# Shaping a minibinder against a multicopper oxidase domain protein

The target is a multicopper oxidase domain-containing protein from Sphingomonadales.

Target sequence: MRLSLFLLTPLLLAAAPPDWGTAHELEVRLSSFAFTPERIELKSGDAYRLHLVNTAGGGHNFDAPEFFAKAQVAATDRPRIAKGTIELKGGETADIRFVAPAPGTYKLHCSHLLHASFGMTGEIVVH

Starting minibinder: GEEEFREDIDMVRDFHEAMRRRGVSPEAHRRAKKIMRAALKEQRRKQRARGATEEQDAAIFAELDQ

Folding the sequences together gives this model.
């Protein structure tokens, strides 16, 4: 038995953008030589809105180049990231929407003069 | 310039706050200041070539030495 004709409408499906409206809220506070929390736990494939707050008087950054290279960052938020780093002046905030990348542990530190050497480090753990 | 001077002052204050919050020993704090001083000397040398003043440097290192 062979069906002589199937009428298949080719449906060219463009990949839908992530649904940012269902993104998990995530806050990371930058303070005097510290990230709070130091360990950020994510689920691979979930959408997040990362809210960064620098509560210190001095500048700090969120430097995680391997993470940002592998995460799916919202196109309109990508310009906030320069070479895998988000710079924040004292009192500044930033918001980055992303889909978490493949499972793994991604390094996080502040790359300002000696900040990591004095303990401004963390990790992003994706499950 | 003036922005870099303010940033360095604020960074030194943040450094001291971090050391106090962590409760490091006075000896560990002195060692950390020595390391920070050496790094700041090099950074300020570059800023002096770009118009930073001797008075700005003196203020930054006085803040570090508290």

Every structure and binding outcome here is computed, and none has been measured.

## The target's hydrophobic side chains

Q: Trial 1 makes M11Y, M36D, L40A and Q43R in the starting binder, the first baseline. M11 rests on target F33, M36 lies against target F118, L40 has no steady contact, and Q43 grazes target L113. How does the variant fare?

A: It underperforms badly in silico, and no reliable complex emerges. Placing a charged aspartate against the F118 ring is a plausible cause, though any of the replacements could contribute.

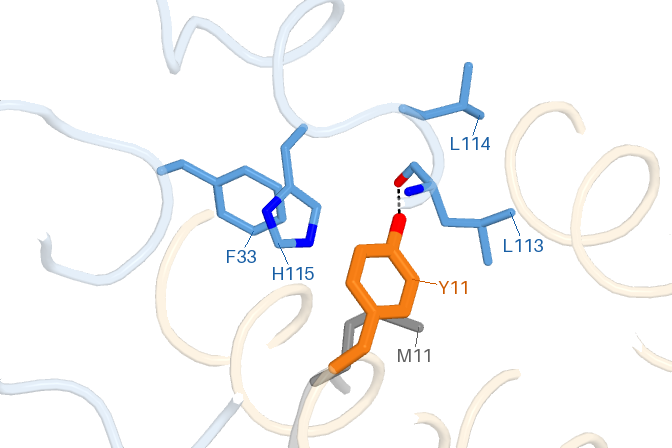
Binder M11Y near target F33, L113, L114 and H115, with the old side chain gray, the new one orange and target residues blue. The close-ups each come from a single predicted structure, whose polar contacts are dashed; the text follows the consensus of the predictions, so the two can differ.

Q: Trial 2 tries A18R, A32I and A39R. Binder A18 sits against target S32 and F33, A32 against target F118, and A39 against target L113 and L114. What happens when these alanines grow?

A: In silico, the design underperforms by a wide margin, and its placement becomes uncertain. Alanines let helices approach a surface closely, so larger side chains may crowd the interface, and the arginines also bring charge to greasy partners.

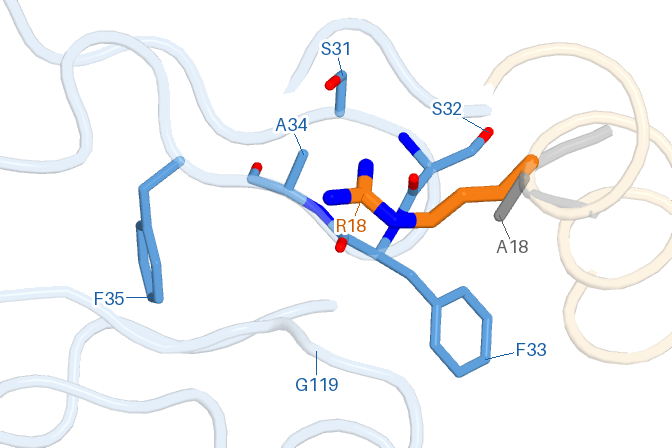
Binder A18R, overlaid on the baseline pose, near target S32, F33 and A34.

Q: Trial 3 combines E17D, A32V and Q43Y. Binder E17 touches target S32, A32 meets target F118, and Q43 just reaches target L113. What follows?

A: The variant heavily underperforms in silico, with no dependable binding mode. Valine may be too bulky at binder position 32, and both it and aspartate favor helices less than the residues they replace. Their effects cannot be separated from the tyrosine's.

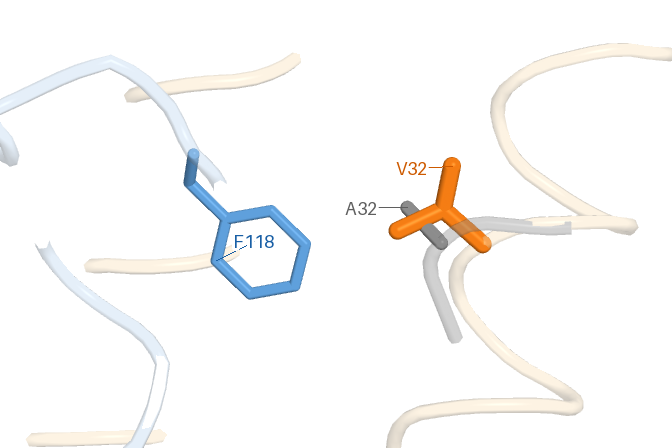
Binder A32V beside target F118.

Q: Trial 4 takes Q43R alone, where the binder's helix 2 glutamine brushes target L113. How does arginine compare?

A: It outperforms the baseline in silico and is carried forward. R43 settles against L113, probably using the long hydrocarbon stretch of its side chain. Elsewhere, binder D14 gains a hydrogen bond to target H60, while binder R21 loses one to the target S32 backbone. Q43R alone therefore seems an unlikely explanation for trial 1.

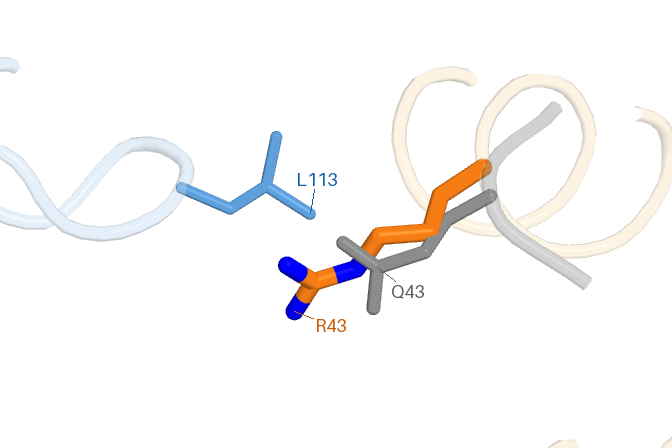
Binder Q43R beside target L113.

## Helix 1 and the target's glycine loop

Q: Trial 5 brings M11W, D14I, A32W and A39I. In this baseline, binder M11 touches target L113, A32 touches target F118, and A39 meets target L113 and L114. Binder D14 lies against target S32 and F33 and hydrogen-bonds to H60 and the G57 and G58 backbone. How does a more hydrophobic face do?

A: It underperforms severely in silico and cannot be placed with confidence. Isoleucine cannot supply the aspartate's hydrogen bonds, and the added bulk elsewhere may keep the helices from seating.

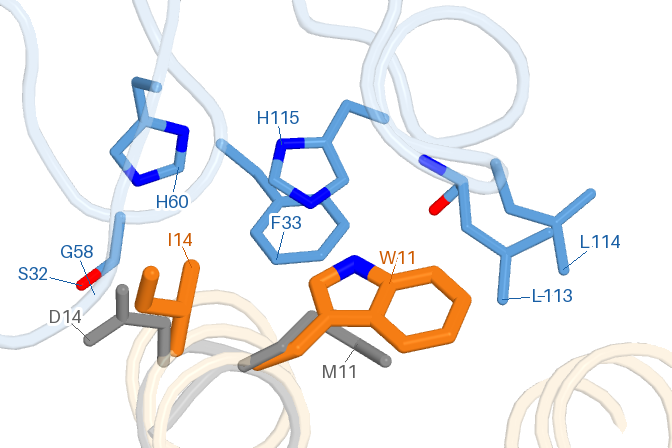
Binder D14I and M11W, overlaid on the baseline pose, near target F33, G58, H60 and L113.

Q: Trial 6 introduces G1S, D10H and D14E. Binder G1 has no steady partner, D10 lies on target G57, and D14 touches target S32 and F33 while bonding to the glycine loop and H60. What is the result?

A: This set outperforms in silico by a wide margin and becomes the baseline. H10 covers both G57 and G58, while S1 stays uninvolved. E14 keeps the aspartate's contacts except the G57 bond. Binder E7 gains a hydrogen bond to the target G59 backbone, R21 recovers its bond to target S32, and A18 loses touch with that serine. Glutamate's longer reach may seat helix 1 better, though no replacement is tested alone here.

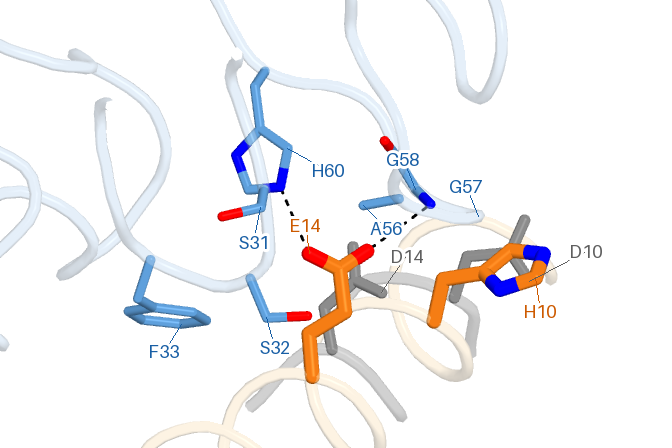
Binder D14E and D10H near target S32, F33, G57, G58 and H60.

Q: Trial 7 tests E7D, F15H and R22T. Binder E7 bonds to the target G59 backbone, F15 nestles against target F33 and F118, and R22 bonds to the backbone of both phenylalanines. Where does that leave the design?

A: It underperforms sharply in silico, with no trustworthy pose. The shorter aspartate and threonine may fall short of their partners, and histidine is a more polar neighbor for the target's rings.

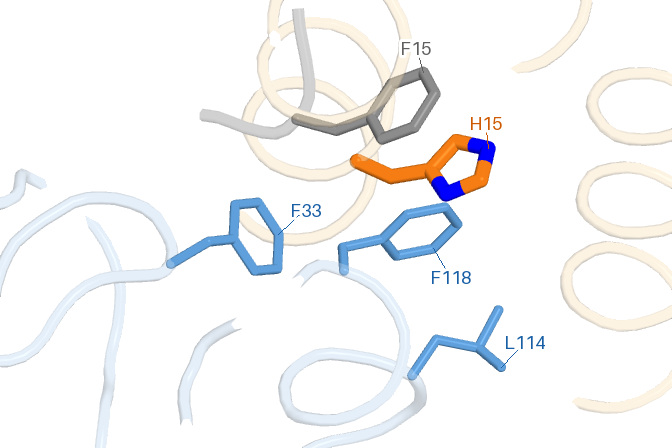
Binder F15H near target F33, L114 and F118.

Q: Trial 8 makes only H10M, where the binder's histidine lies across target G57 and G58. Does the ring matter?

A: The variant roughly matches the baseline in silico, and H10 stays. Methionine touches only G57, suggesting that neither the ring nor its G58 contact is essential. This hints that D14E, or simply removing the D10 charge, matters more in trial 6.

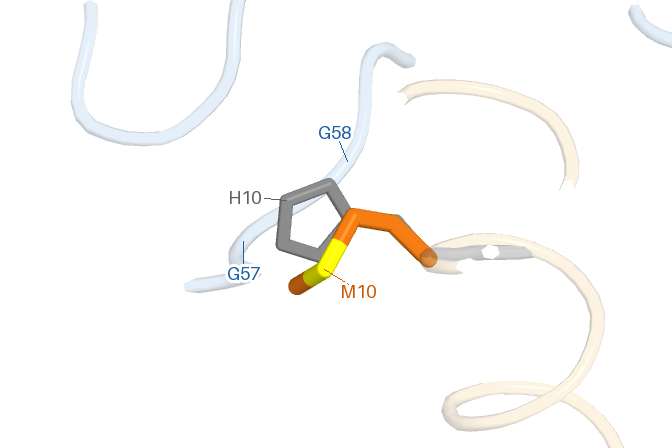
Binder H10M beside target G57 and G58.

## Around target L113 and L114

Q: Trial 9 is R43K, swapping the binder arginine that leans on target L113 for another positive residue. Are they interchangeable?

A: Lysine underperforms in silico. It only skims L113, much as glutamine does. Arginine's advantage therefore seems to come from its reach and broad, flat tip more than from charge alone.

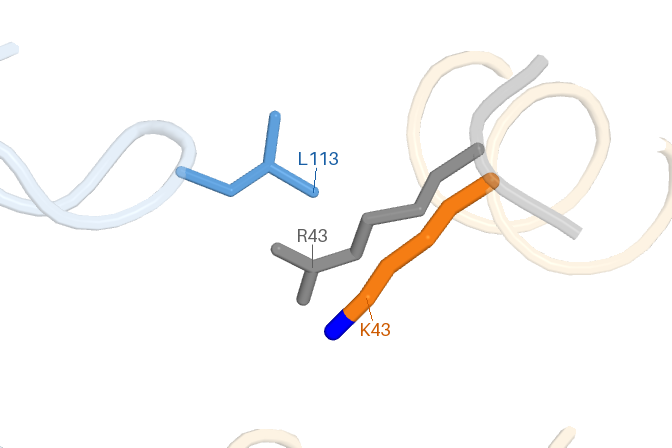
Binder R43K beside target L113.

Q: Trial 10 groups E4D, M11F, R20E and H29F. Binder M11 contacts target F33 and L113, while the others have no steady target contact. How do they do together?

A: They outperform in silico, and all enter the baseline. F11 keeps those partners and adds target L114 and H115, although binder I35 loses target F118 and binder M36 loses target L114. A rigid ring filling this hydrophobic recess is the likeliest reason. D4, E20 and F29 still make no steady contact, but could help indirectly.

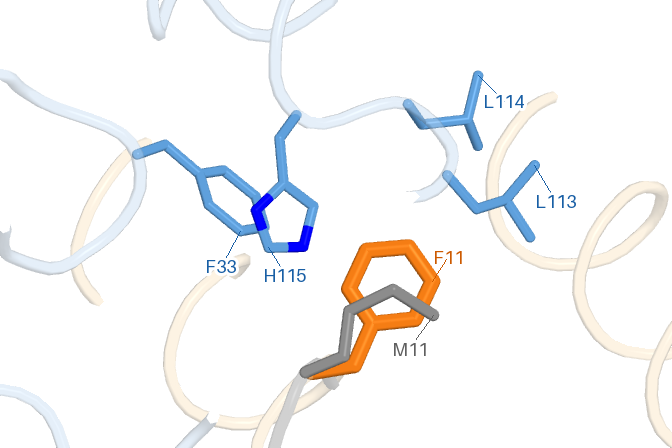
Binder M11F among target F33, L113, L114 and H115.

Q: Trial 11 applies F11M, E14D and A32M. Binder F11 spans target F33 and L113 to H115, E14 touches target S32 and F33 and bonds to G58 and H60, and A32 grazes target F118. What is the effect?

A: In silico, the variant underperforms greatly. M11 holds only L113, D14 keeps the glutamate's partners, and M32 presses on F118. Binder A18, I35 and M36 gain contacts with target S32, F118 and L114 respectively, while binder M19 loses F118. The new contacts evidently do not compensate. Losing the ring's coverage may be the main cost, but the other replacements could share it.

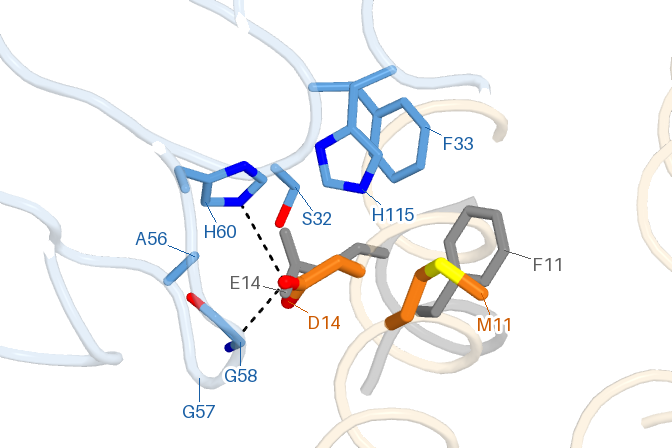
Binder E14D and F11M near target S32, F33, G58, H60 and H115.

## The polar contacts of helix 1

Q: Trial 12 makes E7S, R21I and R22N. These binder residues hydrogen-bond to the target backbone, E7 at G59, R21 at S32, and R22 at F33 and F118. How do shorter, uncharged side chains fare?

A: They underperform by a large margin in silico. None keeps a steady target contact, and binder M19 leaves target F118 as F11 picks it up. Long polar side chains probably serve as tethers here, though their individual worth is unresolved.

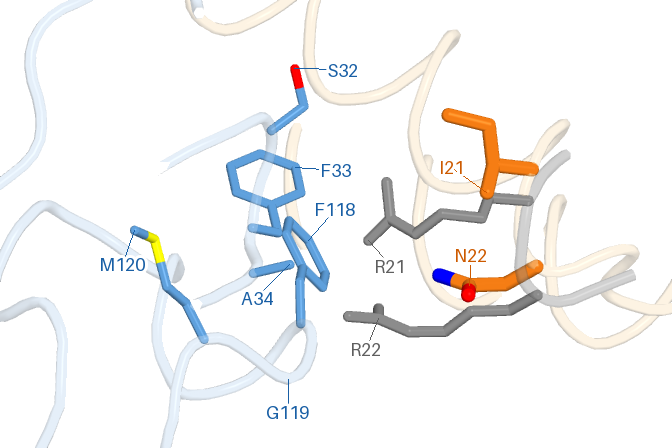
Binder R22N and R21I near target S32, F33, F118 and G119.

Q: Trial 13 isolates E14Q. The binder's glutamate lies against target S32 and F33 and bonds to H60 and the G58 backbone. What does a neutral residue of similar shape do?

A: It dramatically underperforms in silico. Q14 keeps the packing and the H60 bond but loses the bond to G58. A carboxylate accepts hydrogen bonds through both oxygens, whereas glutamine turns one into a donor group. Since aspartate also bridges G58 and H60, the acidic group appears to be what this site needs.

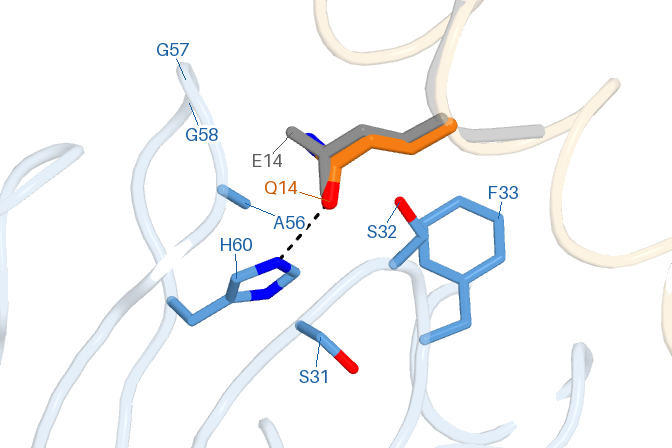
Binder E14Q near target S32, F33, G58 and H60.

Q: Trial 14 tries E7R, F15H and R22Y. Binder E7 bonds to the target G59 backbone, while F15 meets the rings of target F33 and F118 and R22 their backbone. How does this combination compare?

A: It underperforms drastically in silico, leaving the pose unresolved. F15H is shared with trial 7, which makes it a suspect, but both trials also replace E7 and R22.

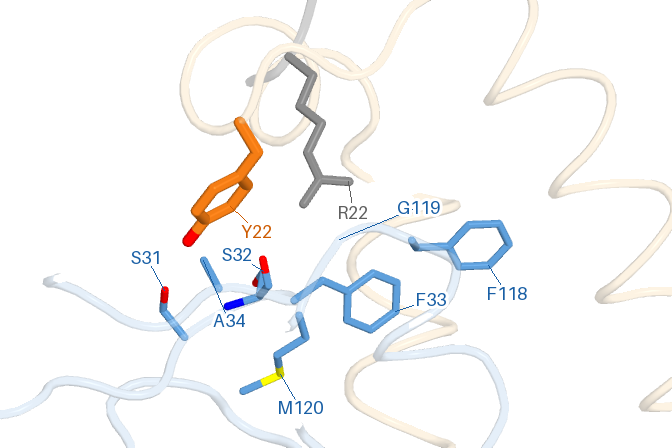
Binder R22Y, overlaid on the baseline pose, near target F33, F118 and G119.

Q: Trial 15 joins E7S, F11P and E17M. Binder E7 bonds to target G59, F11 fills the recess between target F33 and L113 to H115, and E17 now hydrogen-bonds to target S32. What comes of it?

A: No credible complex forms, and the design underperforms steeply in silico. Proline removes the aromatic ring and probably disrupts helix 1, while the other replacements likely forfeit hydrogen bonds.

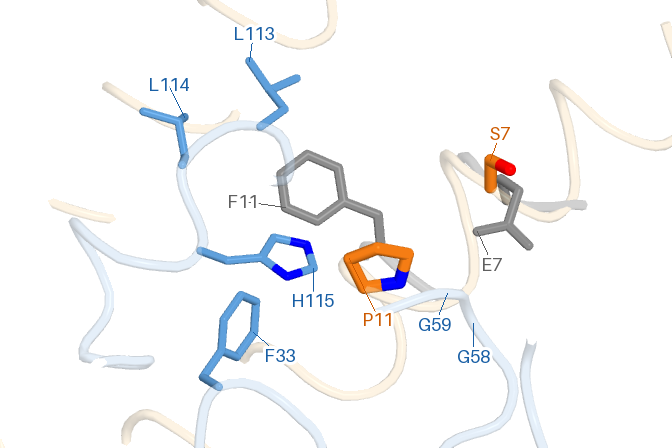
Binder F11P and E7S near target F33, G59, L113 and L114.

## Beside target F33 and F118

Q: Trial 16 makes R22D alone, where the binder's arginine bonds to the backbone of target F33 and F118. What does reversing the charge do?

A: The design underperforms in silico. D22 has no steady contact, and binder M19 loses target F118, though E14 gains a bond to target S32. Arginine probably donates hydrogen bonds to backbone carbonyls, which aspartate cannot do.

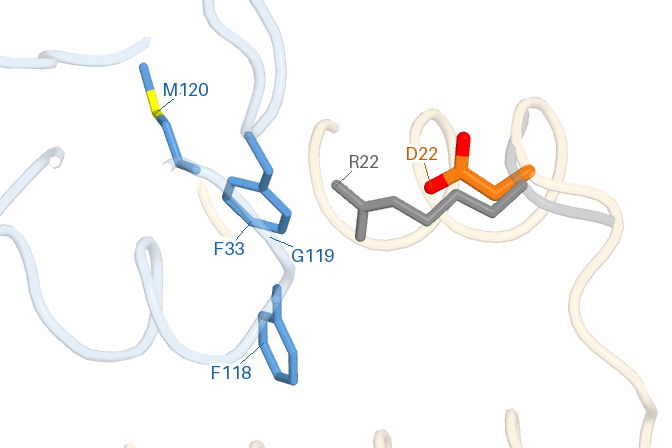
Binder R22D near target F33, F118 and G119.

Q: Trial 17 is A18V, at a binder alanine that rests on target F33. How does a slightly larger side chain fare?

A: It performs about level with the baseline in silico, so alanine stays. V18 touches target S32 as well as F33. Binder F11 gains target F118 and E14 bonds to target S32, while M19 loses F118. There seems to be room for valine, but little to gain from it.

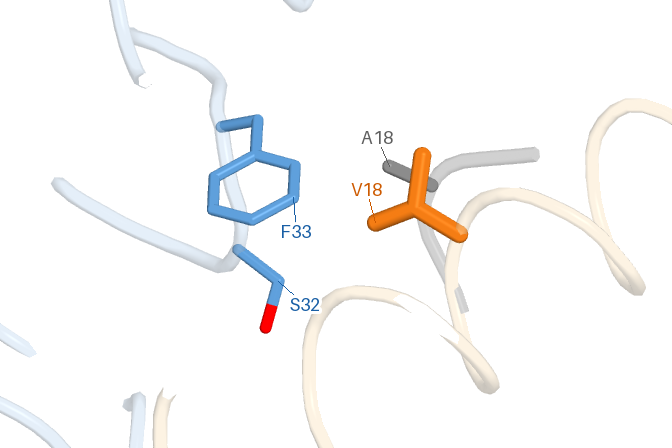
Binder A18V beside target S32 and F33.

Q: Trial 18 tests R22E, again replacing the binder's link to the backbone of target F33 and F118. Does a longer acid behave differently?

A: Glutamate also underperforms in silico and finds no steady partner. Extra length does not restore the bonds, supporting the idea that this position needs a donor with long reach.

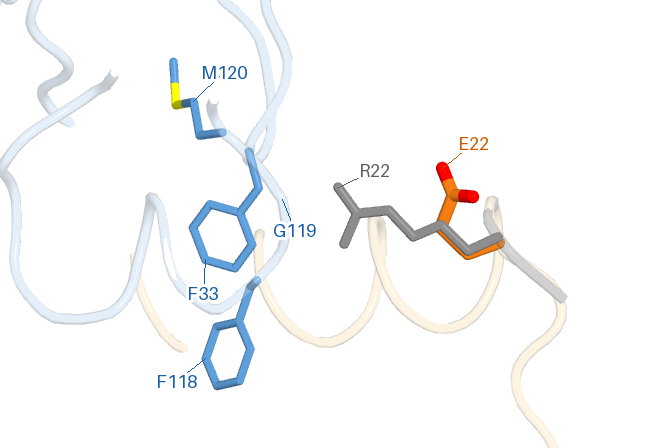
Binder R22E near target F33, F118 and G119.

## The whole interface

The best design comes from trial 10 and carries G1S, E4D, D10H, M11F, D14E, R20E, H29F and Q43R. It far outperforms the start in silico, with a confidently predicted interface.

Final sequence: SEEDFREDIHFVREFHEAMERRGVSPEAFRRAKKIMRAALKERRRKQRARGATEEQDAAIFAELDQ

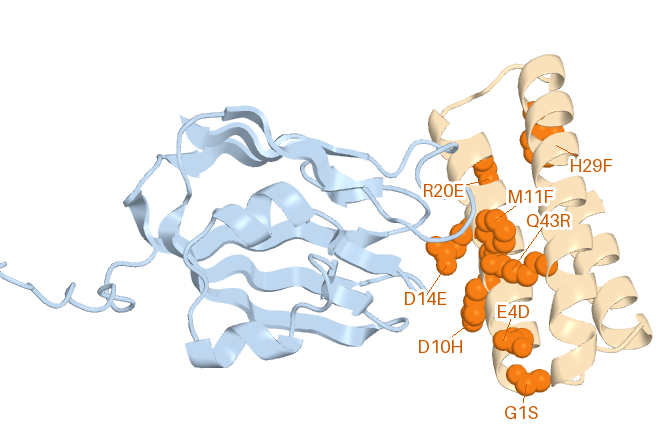
The final complex, with the target pale blue, the binder pale orange and side chains that differ from the start as orange spheres.

The predictions favor a hydrophobic center ringed by hydrogen bonds. In the center, binder F11 covers target F33, L113, L114 and H115, while binder F15 meets target F33 and F118. Binder M19, I35, M36 and A39 complete that surface, and at binder position 43 arginine suits target L113 better than glutamine or lysine.

The clearest polar preference is an acid at binder position 14, glutamate in the best design, bridging target G58 and H60. Binder position 22 favors arginine over either acid for reaching the target backbone. Binder E7, E17 and R21 add further bonds, though none is tested alone. Binder position 10 accepts histidine or methionine, and position 18 alanine or valine.

The predictions argue against neutralizing binder position 14 or making position 22 acidic. On weaker evidence, drawn from combined replacements, they also discourage enlarging binder A32 or A39, putting polar residues at 15 or 36, and placing proline at 11.